# Nanobody substitutions against an IclR-type domain

A proline, the second of an adjacent pair, sits in a loop flanked by helices at the site examined here. The target is an HTH iclR-type domain-containing protein from a Clostridiales bacterium, and the binder is a nanobody. All structures and binding changes come from computer predictions, with nothing measured.

Target sequence: MGDPISLTASQIRYLLTMKDLDHEGIGVRGIKVASALGFSRPSVHTMLNTFREMGLIRKDDYGIARFTDLGLEIVTRYSCYYQSLIRVLAAYFPPDEHLQAAVYAFMAEIPENRLKALACGYQKAAQRPN

Starting nanobody: EVQLVESGGGLVQPGGSLRLSCAASGYSVSDYYMGWYRQAPGKGREFVAAISQVGRTFYADSVKGRFTISRDNSKNTVYLQMNSLRAEDTAVYYCAAIDVDSLLKKYWGQGTQVTVSS

Predicted structure:
């Protein structure tokens, strides 16, 4: 299943945010995405339409965006790359929005087959929720 | 759930020192990036200092050389040693646990007041 979809830093930021907001796969409304990112609703609407055209999401009659199977597969992989990169980089740089943006830019510039060298499962052992 | 309780705030004269403490429960402080933020009246909350899971420290330029963040894993506590205090350091100081894996989601304490006044 190696779909060669190329993502921009902005698209990665949107998709990861949507994944974070999407509880149990019930979907996410554009207004929630806009609030989380601090973007205008027209800008979010435009990006969601782009994701729909790319086959990454579908929207129902009530405006709820859900990942397609393809979209979920891609965003899950990119979430793992993000977690691997941010943990390494945060050892050297303050964990703020600038570092986060740099991680998105890094993931956008490096071809995904090279990003796959990041070992996502390696870093989960340190977290223990109450 | 993560719970953070700050203490050690108070009134101090310019040039004085205070040590803030942040006791964590629900999680080990070594599992999170821990930080201190502050909010002066009428202003937004600003970054002060952070300590990473591996013990590396970061500081805002305005406090570098005067403040020191540290961690004591045996007490599950993070500290902020504040020296050479100035009037502009007056603020409510908040401890935060930062989940870098979850897009920098922050868990906040209730805050402790620091007032630097003659």

Numbering is sequential along each chain, with no antibody scheme. Substitutions are always in the binder. Each candidate is compared with the parent sequence, the best design so far, which changes only when a candidate beats it.

## 1. S52N/L103I

In CDR2, S52 grazes target A90. In CDR3, L103 rests against target L16, D20 and Y82, and its backbone hydrogen-bonds to target Q100. The predicted effect is negative. The binder cannot be placed reliably, leaving the cause unclear.

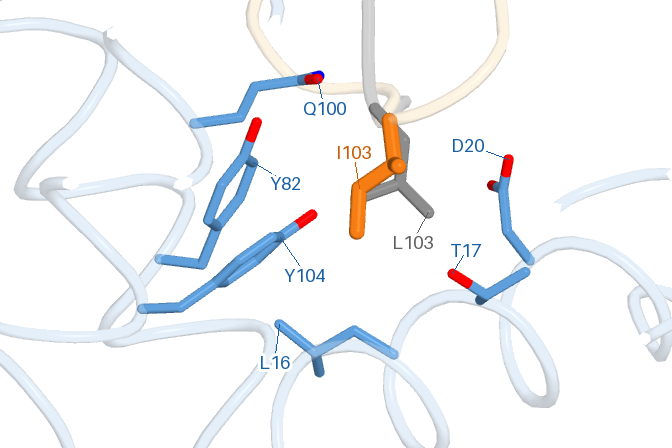
L103I near target L16, D20 and Y82, with the old side chain gray, the new one orange and target residues blue. The close-ups each come from a single predicted structure, whose polar contacts are dashed; the description keeps to bonds found in a majority of the models.

## 2. Q53F/V100N/D101S

Q53 brushes target R87, with which D101 forms a salt bridge, while V100 lies against target I86, R87 and P95. The candidate comes out behind in the prediction. Its pose is uncertain, but losing a charge pair and putting an amide on a largely nonpolar patch are plausible costs.

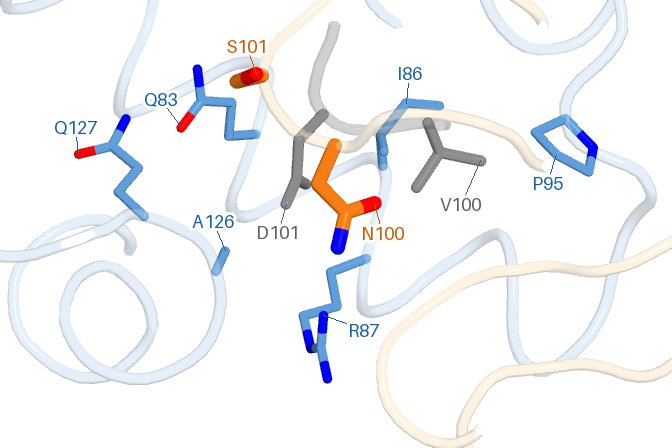
V100N/D101S near target Q83, I86, R87 and P95.

## 3. S102R/L104N

In CDR3, S102 has no consistent partner, and L104 touches target P95, D96 and Q100. The modelled interface improves, and this becomes the parent sequence. R102 forms a salt bridge with target D20, while N104 hydrogen-bonds to target Q100 and the target P95 backbone. These polar pairings probably outweigh the loss of V100's backbone bond to target Y82 and L103's contact with target D20.

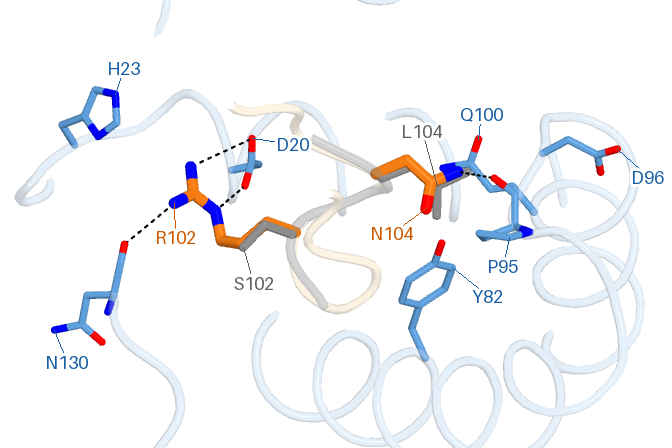
S102R/L104N near target D20, P95 and Q100.

## 4. R56G/R102D/N104W

R56 in CDR2 leans on target Y92, while R102 and N104 make their newly gained polar contacts. This is expected to be a much weaker binder. No dependable pose emerges. Aspartate could repel target D20, and tryptophan is unlikely to reproduce asparagine's hydrogen bonds.

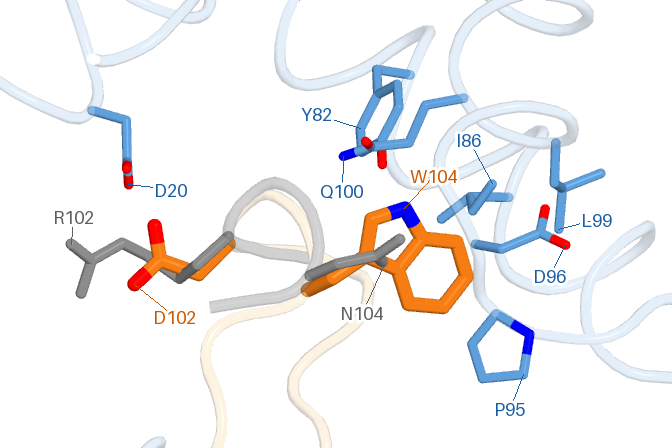
R102D/N104W near target D20, P95 and Q100.

## 5. Y33F/F58W

Y33 in CDR1 touches target P95, and F58 in CDR2 covers target Y92 and P94. The prediction is essentially unchanged, so the parent sequence stays. F33 reaches both target prolines, but W58 keeps only target Y92, so a gain and a loss may cancel.

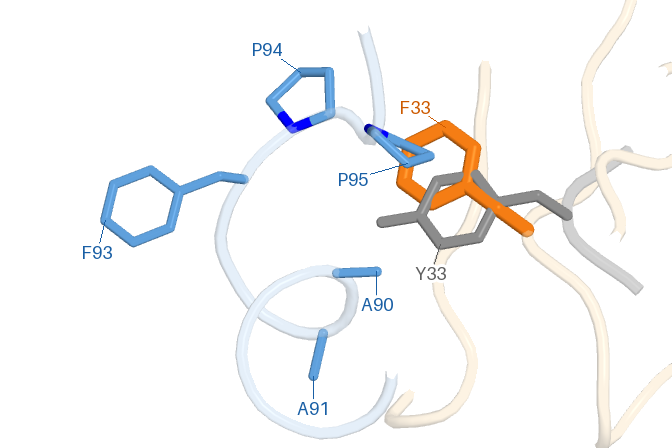
Y33F beside target P94 and P95.

## 6. Y33F/Q53M

Y33 rests on target P95, and Q53 now lacks a regular partner. This pair comes out ahead in the prediction and is carried forward. F33 again spans target P94 and P95, and M53 lightly contacts target R87 and A90. D101 loses packing against target R87 but keeps the salt bridge. More nonpolar coverage may explain the gain, though neither substitution is tested alone.

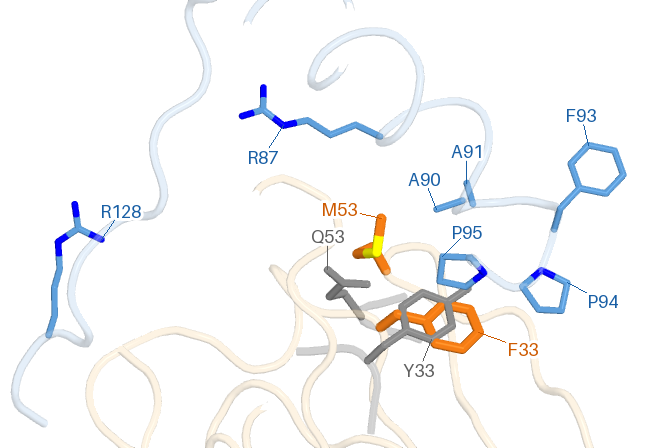
Y33F/Q53M near target R87, A90, P94 and P95.

## 7. D101L/R102L

D101 pairs with target R87 and bonds through its backbone to target Q83, while R102 pairs with target D20. The modelled interface deteriorates sharply. The binder's placement is unresolved, but leucines cannot form either salt bridge, a likely reason.

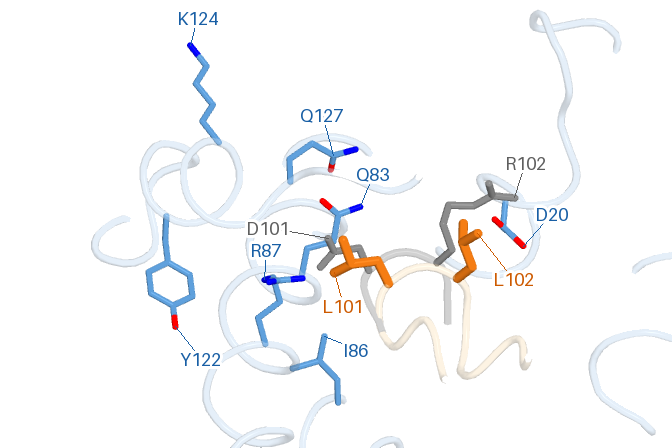
D101L/R102L near target D20, Q83 and R87.

## 8. S52Q/R102Y

S52 skims target A90 and A91, and R102 holds target D20. The predicted effect is strongly negative, with no trustworthy pose. Tyrosine lacks the charge that complements the aspartate, and glutamine may also crowd the alanines.

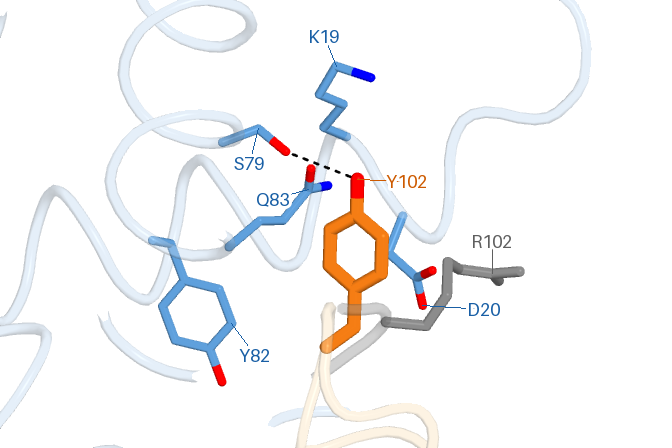
R102Y near target D20 and Y82.

## 9. R56Y/F58S

R56 only brushes target A91 and Y92, whereas F58 lies against target Y92 and P94. The candidate falls far behind in the prediction. Y56 settles against target A91 and Y92, and binder I98 reaches target P95, but S58 has no lasting contact. Losing the ring at 58 probably costs more than these additions return.

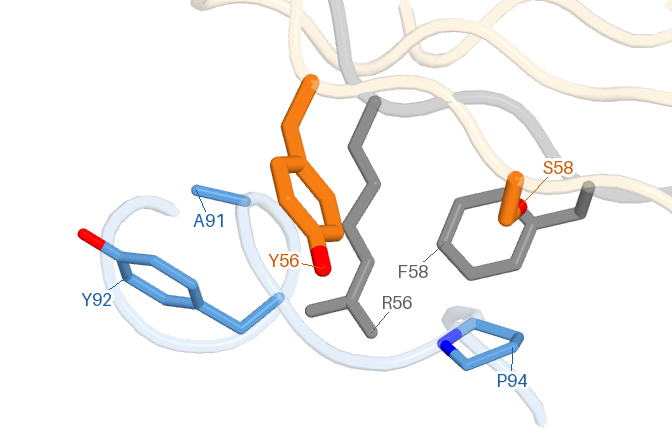
R56Y/F58S near target A91, Y92 and P94.

## 10. S52N/R102S/N104L

S52 sits lightly by target A90 and A91, R102 pairs with target D20, and N104 bonds to target P95 and Q100. A much weaker binder is expected. N52 hydrogen-bonds to the backbone of both alanines, but S102 has no partner and L104 offers only packing. The new bonds apparently cannot replace CDR3's lost polar contacts.

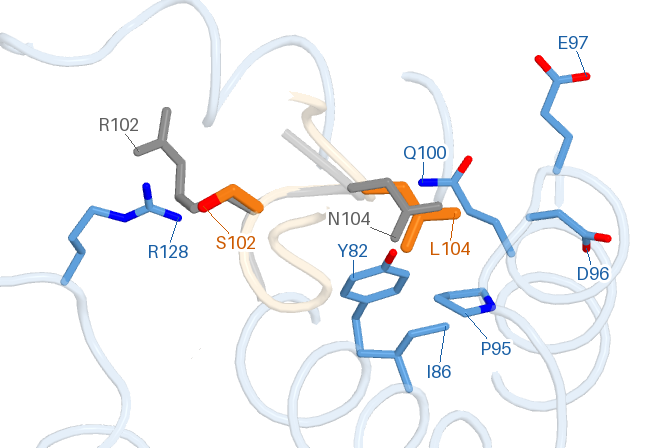
R102S/N104L near target I86, P95 and Q100.

## 11. D99L/L103Y

D99 in CDR3 forms a salt bridge with target K124, and L103 nestles against target L16, T17 and Y82. The modelled interface deteriorates. L99 finds no partner, Y103 hydrogen-bonds to target D20, and the binder shifts. Other contacts form, but D101 loses target Q83 and R87. The larger ring may be displacing the loop, with the lost charge pairs adding to the cost.

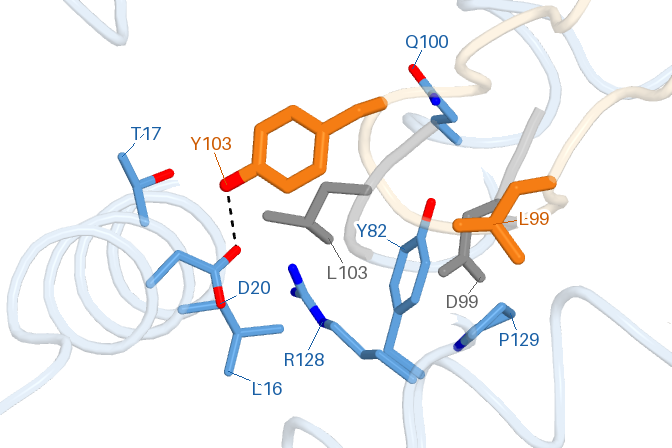
D99L/L103Y near target L16, D20, Y82 and R128.

## 12. D99Y/D101F/L103T

D99 and D101 pair with target K124 and R87, respectively, and L103 sits against target L16, T17 and Y82. The predicted effect is heavily negative. The pose is too uncertain to interpret, though removing both acids beside basic target residues is a likely contributor.

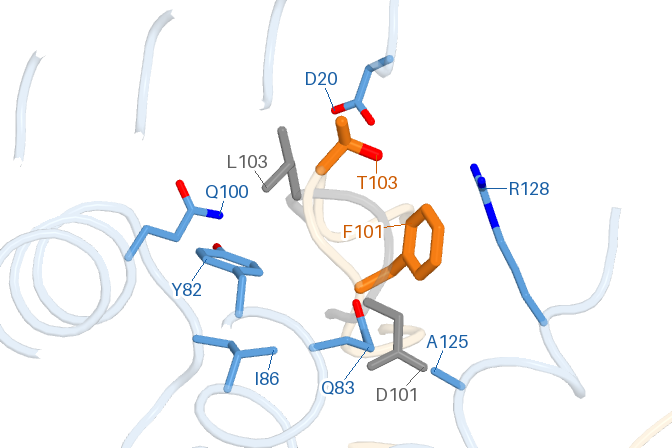
D101F/L103T near target Y82, Q83 and R128.

## 13. Y27R/F58W/K105R

Y27 in CDR1 grazes target A125 and A126, F58 touches target Y92 and P94, and K105 in CDR3 has no regular contact. This is expected to be a stronger binder and becomes the parent sequence. W58 spans target Y92, F93 and P94, so broader coverage may help, although it did not achieve this in candidate 5. R105 stays unengaged and R27 sits near the like-charged target R128, so their contacts explain no gain.

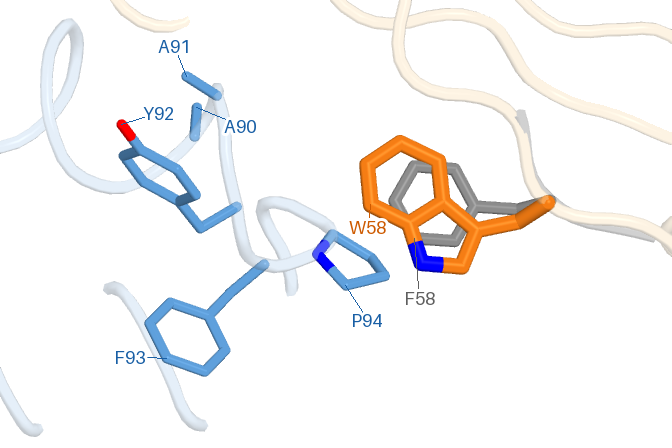
F58W beside target Y92, F93 and P94.

## 14. M53E/L103V/N104L

M53 rests on target A90, L103 touches target L16, T17 and Y82, and N104 bonds to target P95 and Q100. The candidate comes out far behind in the prediction. E53 pairs with target R128, V103 adds backbone bonds to target D20 and Q100, and L104 moves to target T17, D20, L21 and A36. Leaving target P95 may cost more than the rearranged contacts supply.

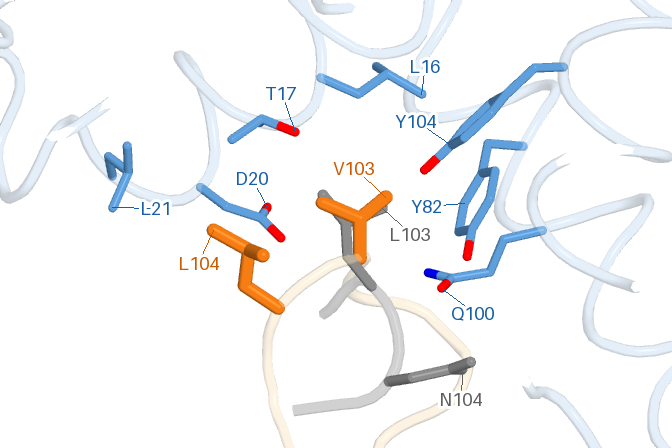
L103V/N104L near target L16, T17, D20 and L21.

## 15. F33R/S52G/R56K

F33 covers target P94 and P95, S52 meets target A91, and R56 meets target Y92. The modelled interface deteriorates markedly. R33 retains only target P95, G52 disengages, and K56 makes glancing contact. W58 also loses target Y92, and N104 its bond to target Q100, suggesting a general loosening around the proline loop.

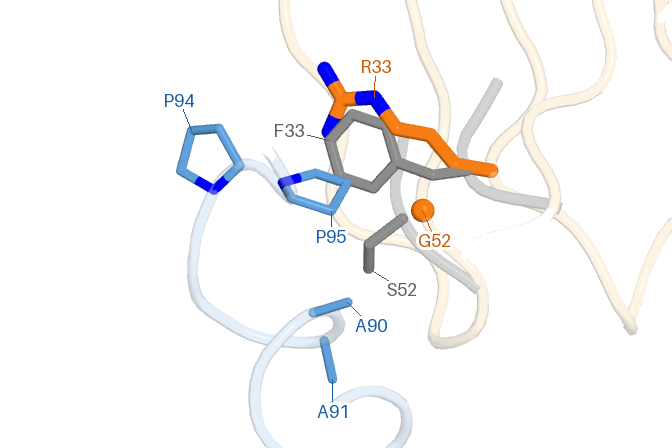
F33R/S52G near target A91, P94 and P95.

## 16. F33I/D101G

F33 lies across the target prolines, while D101 now forms salt bridges with both target R87 and R128. The predicted effect is strongly negative. I33 trades target P94 for A90, and G101 merely skims the nearby helix. W58 loses target Y92 and N104 loses target Q100. The missing charge and added flexibility of glycine may both matter.

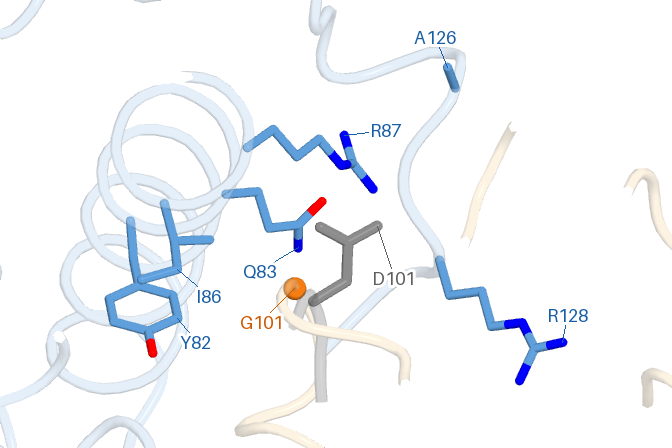
D101G near target Q83, R87 and R128.

## 17. R27Y/W58F/N104L

R27 is near target R128, W58 spans target Y92 through P94, and N104 bonds to target P95 and Q100. This return to the starting residues comes out behind in the prediction. Y27 has no partner, F58 keeps only target P94, and L104 packs without hydrogen bonding. Reduced aromatic coverage and lost bonds are both plausible causes.

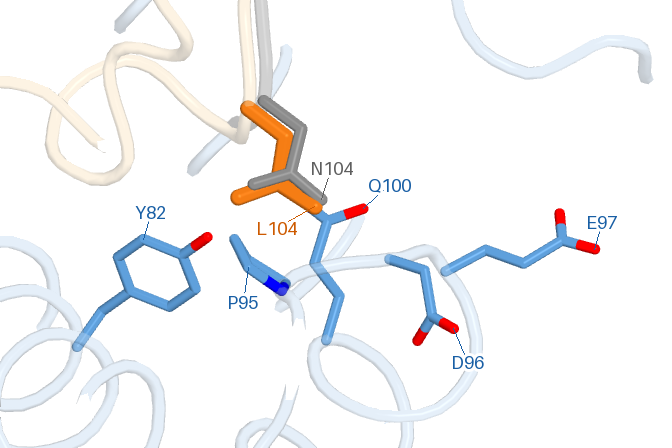
N104L near target P95, D96 and Q100.

## 18. S52H/V100I/N104S

S52 touches target A91, V100 fits against target I86 and P95, and N104 bonds to target P95 and Q100. The expected result is a far weaker binder. H52 bonds to the backbone of target A90 and A91, and I100 adds target R87, but binder V54 loses target A91. S104 keeps only the backbone bond to target P95, perhaps being too short to reach target Q100.

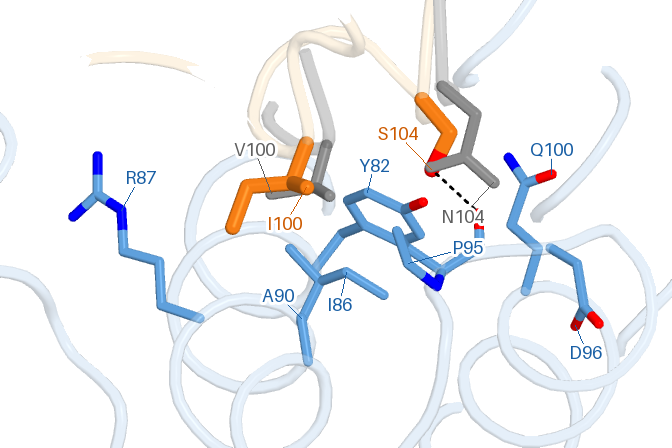
V100I/N104S near target I86, R87, P95 and Q100.

## What this target wants

The best design is candidate 13, carrying Y27R/Y33F/Q53M/F58W/S102R/L104N/K105R. It is far ahead of the start in the prediction, with a confidently modelled interface.

Final nanobody: EVQLVESGGGLVQPGGSLRLSCAASGRSVSDYFMGWYRQAPGKGREFVAAISMVGRTWYADSVKGRFTISRDNSKNTVYLQMNSLRAEDTAVYYCAAIDVDRLNRKYWGQGTQVTVSS

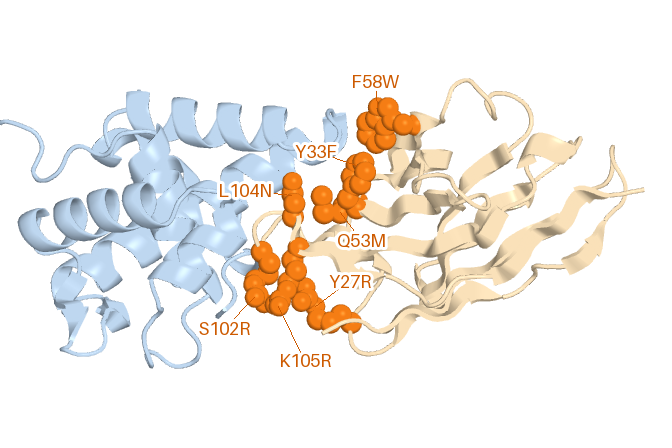
The final complex, with the target pale blue, the binder pale orange and side chains changed from the start as orange spheres.

Every candidate combines substitutions, so individual preferences are inferences. In CDR3, the predictions favor matched charges: D99 and D101 facing target R128, D101 also facing target R87, and R102 facing target D20. They favor an amide at 104 that bonds to both target Q100 and the target P95 backbone. Among these polar residues, aliphatic V100 covers target I86 and P95, and L103 covers target L16, T17 and Y82.

Around the proline loop, the predictions favor aromatic rings, with F33 on target P94 and P95 and W58 on target Y92 through P94. Small S52 and nonpolar M53 and V54 meet target A90 and A91, and R56 rests on target Y92. The arginines at 27 and 105 have no evident contact benefit.

The predictions argue against removing the CDR3 charges, replacing N104, stripping the rings from 33 or 58, or enlarging residue 52. New hydrogen bonds or salt bridges do not rescue the candidates that give up these established contacts.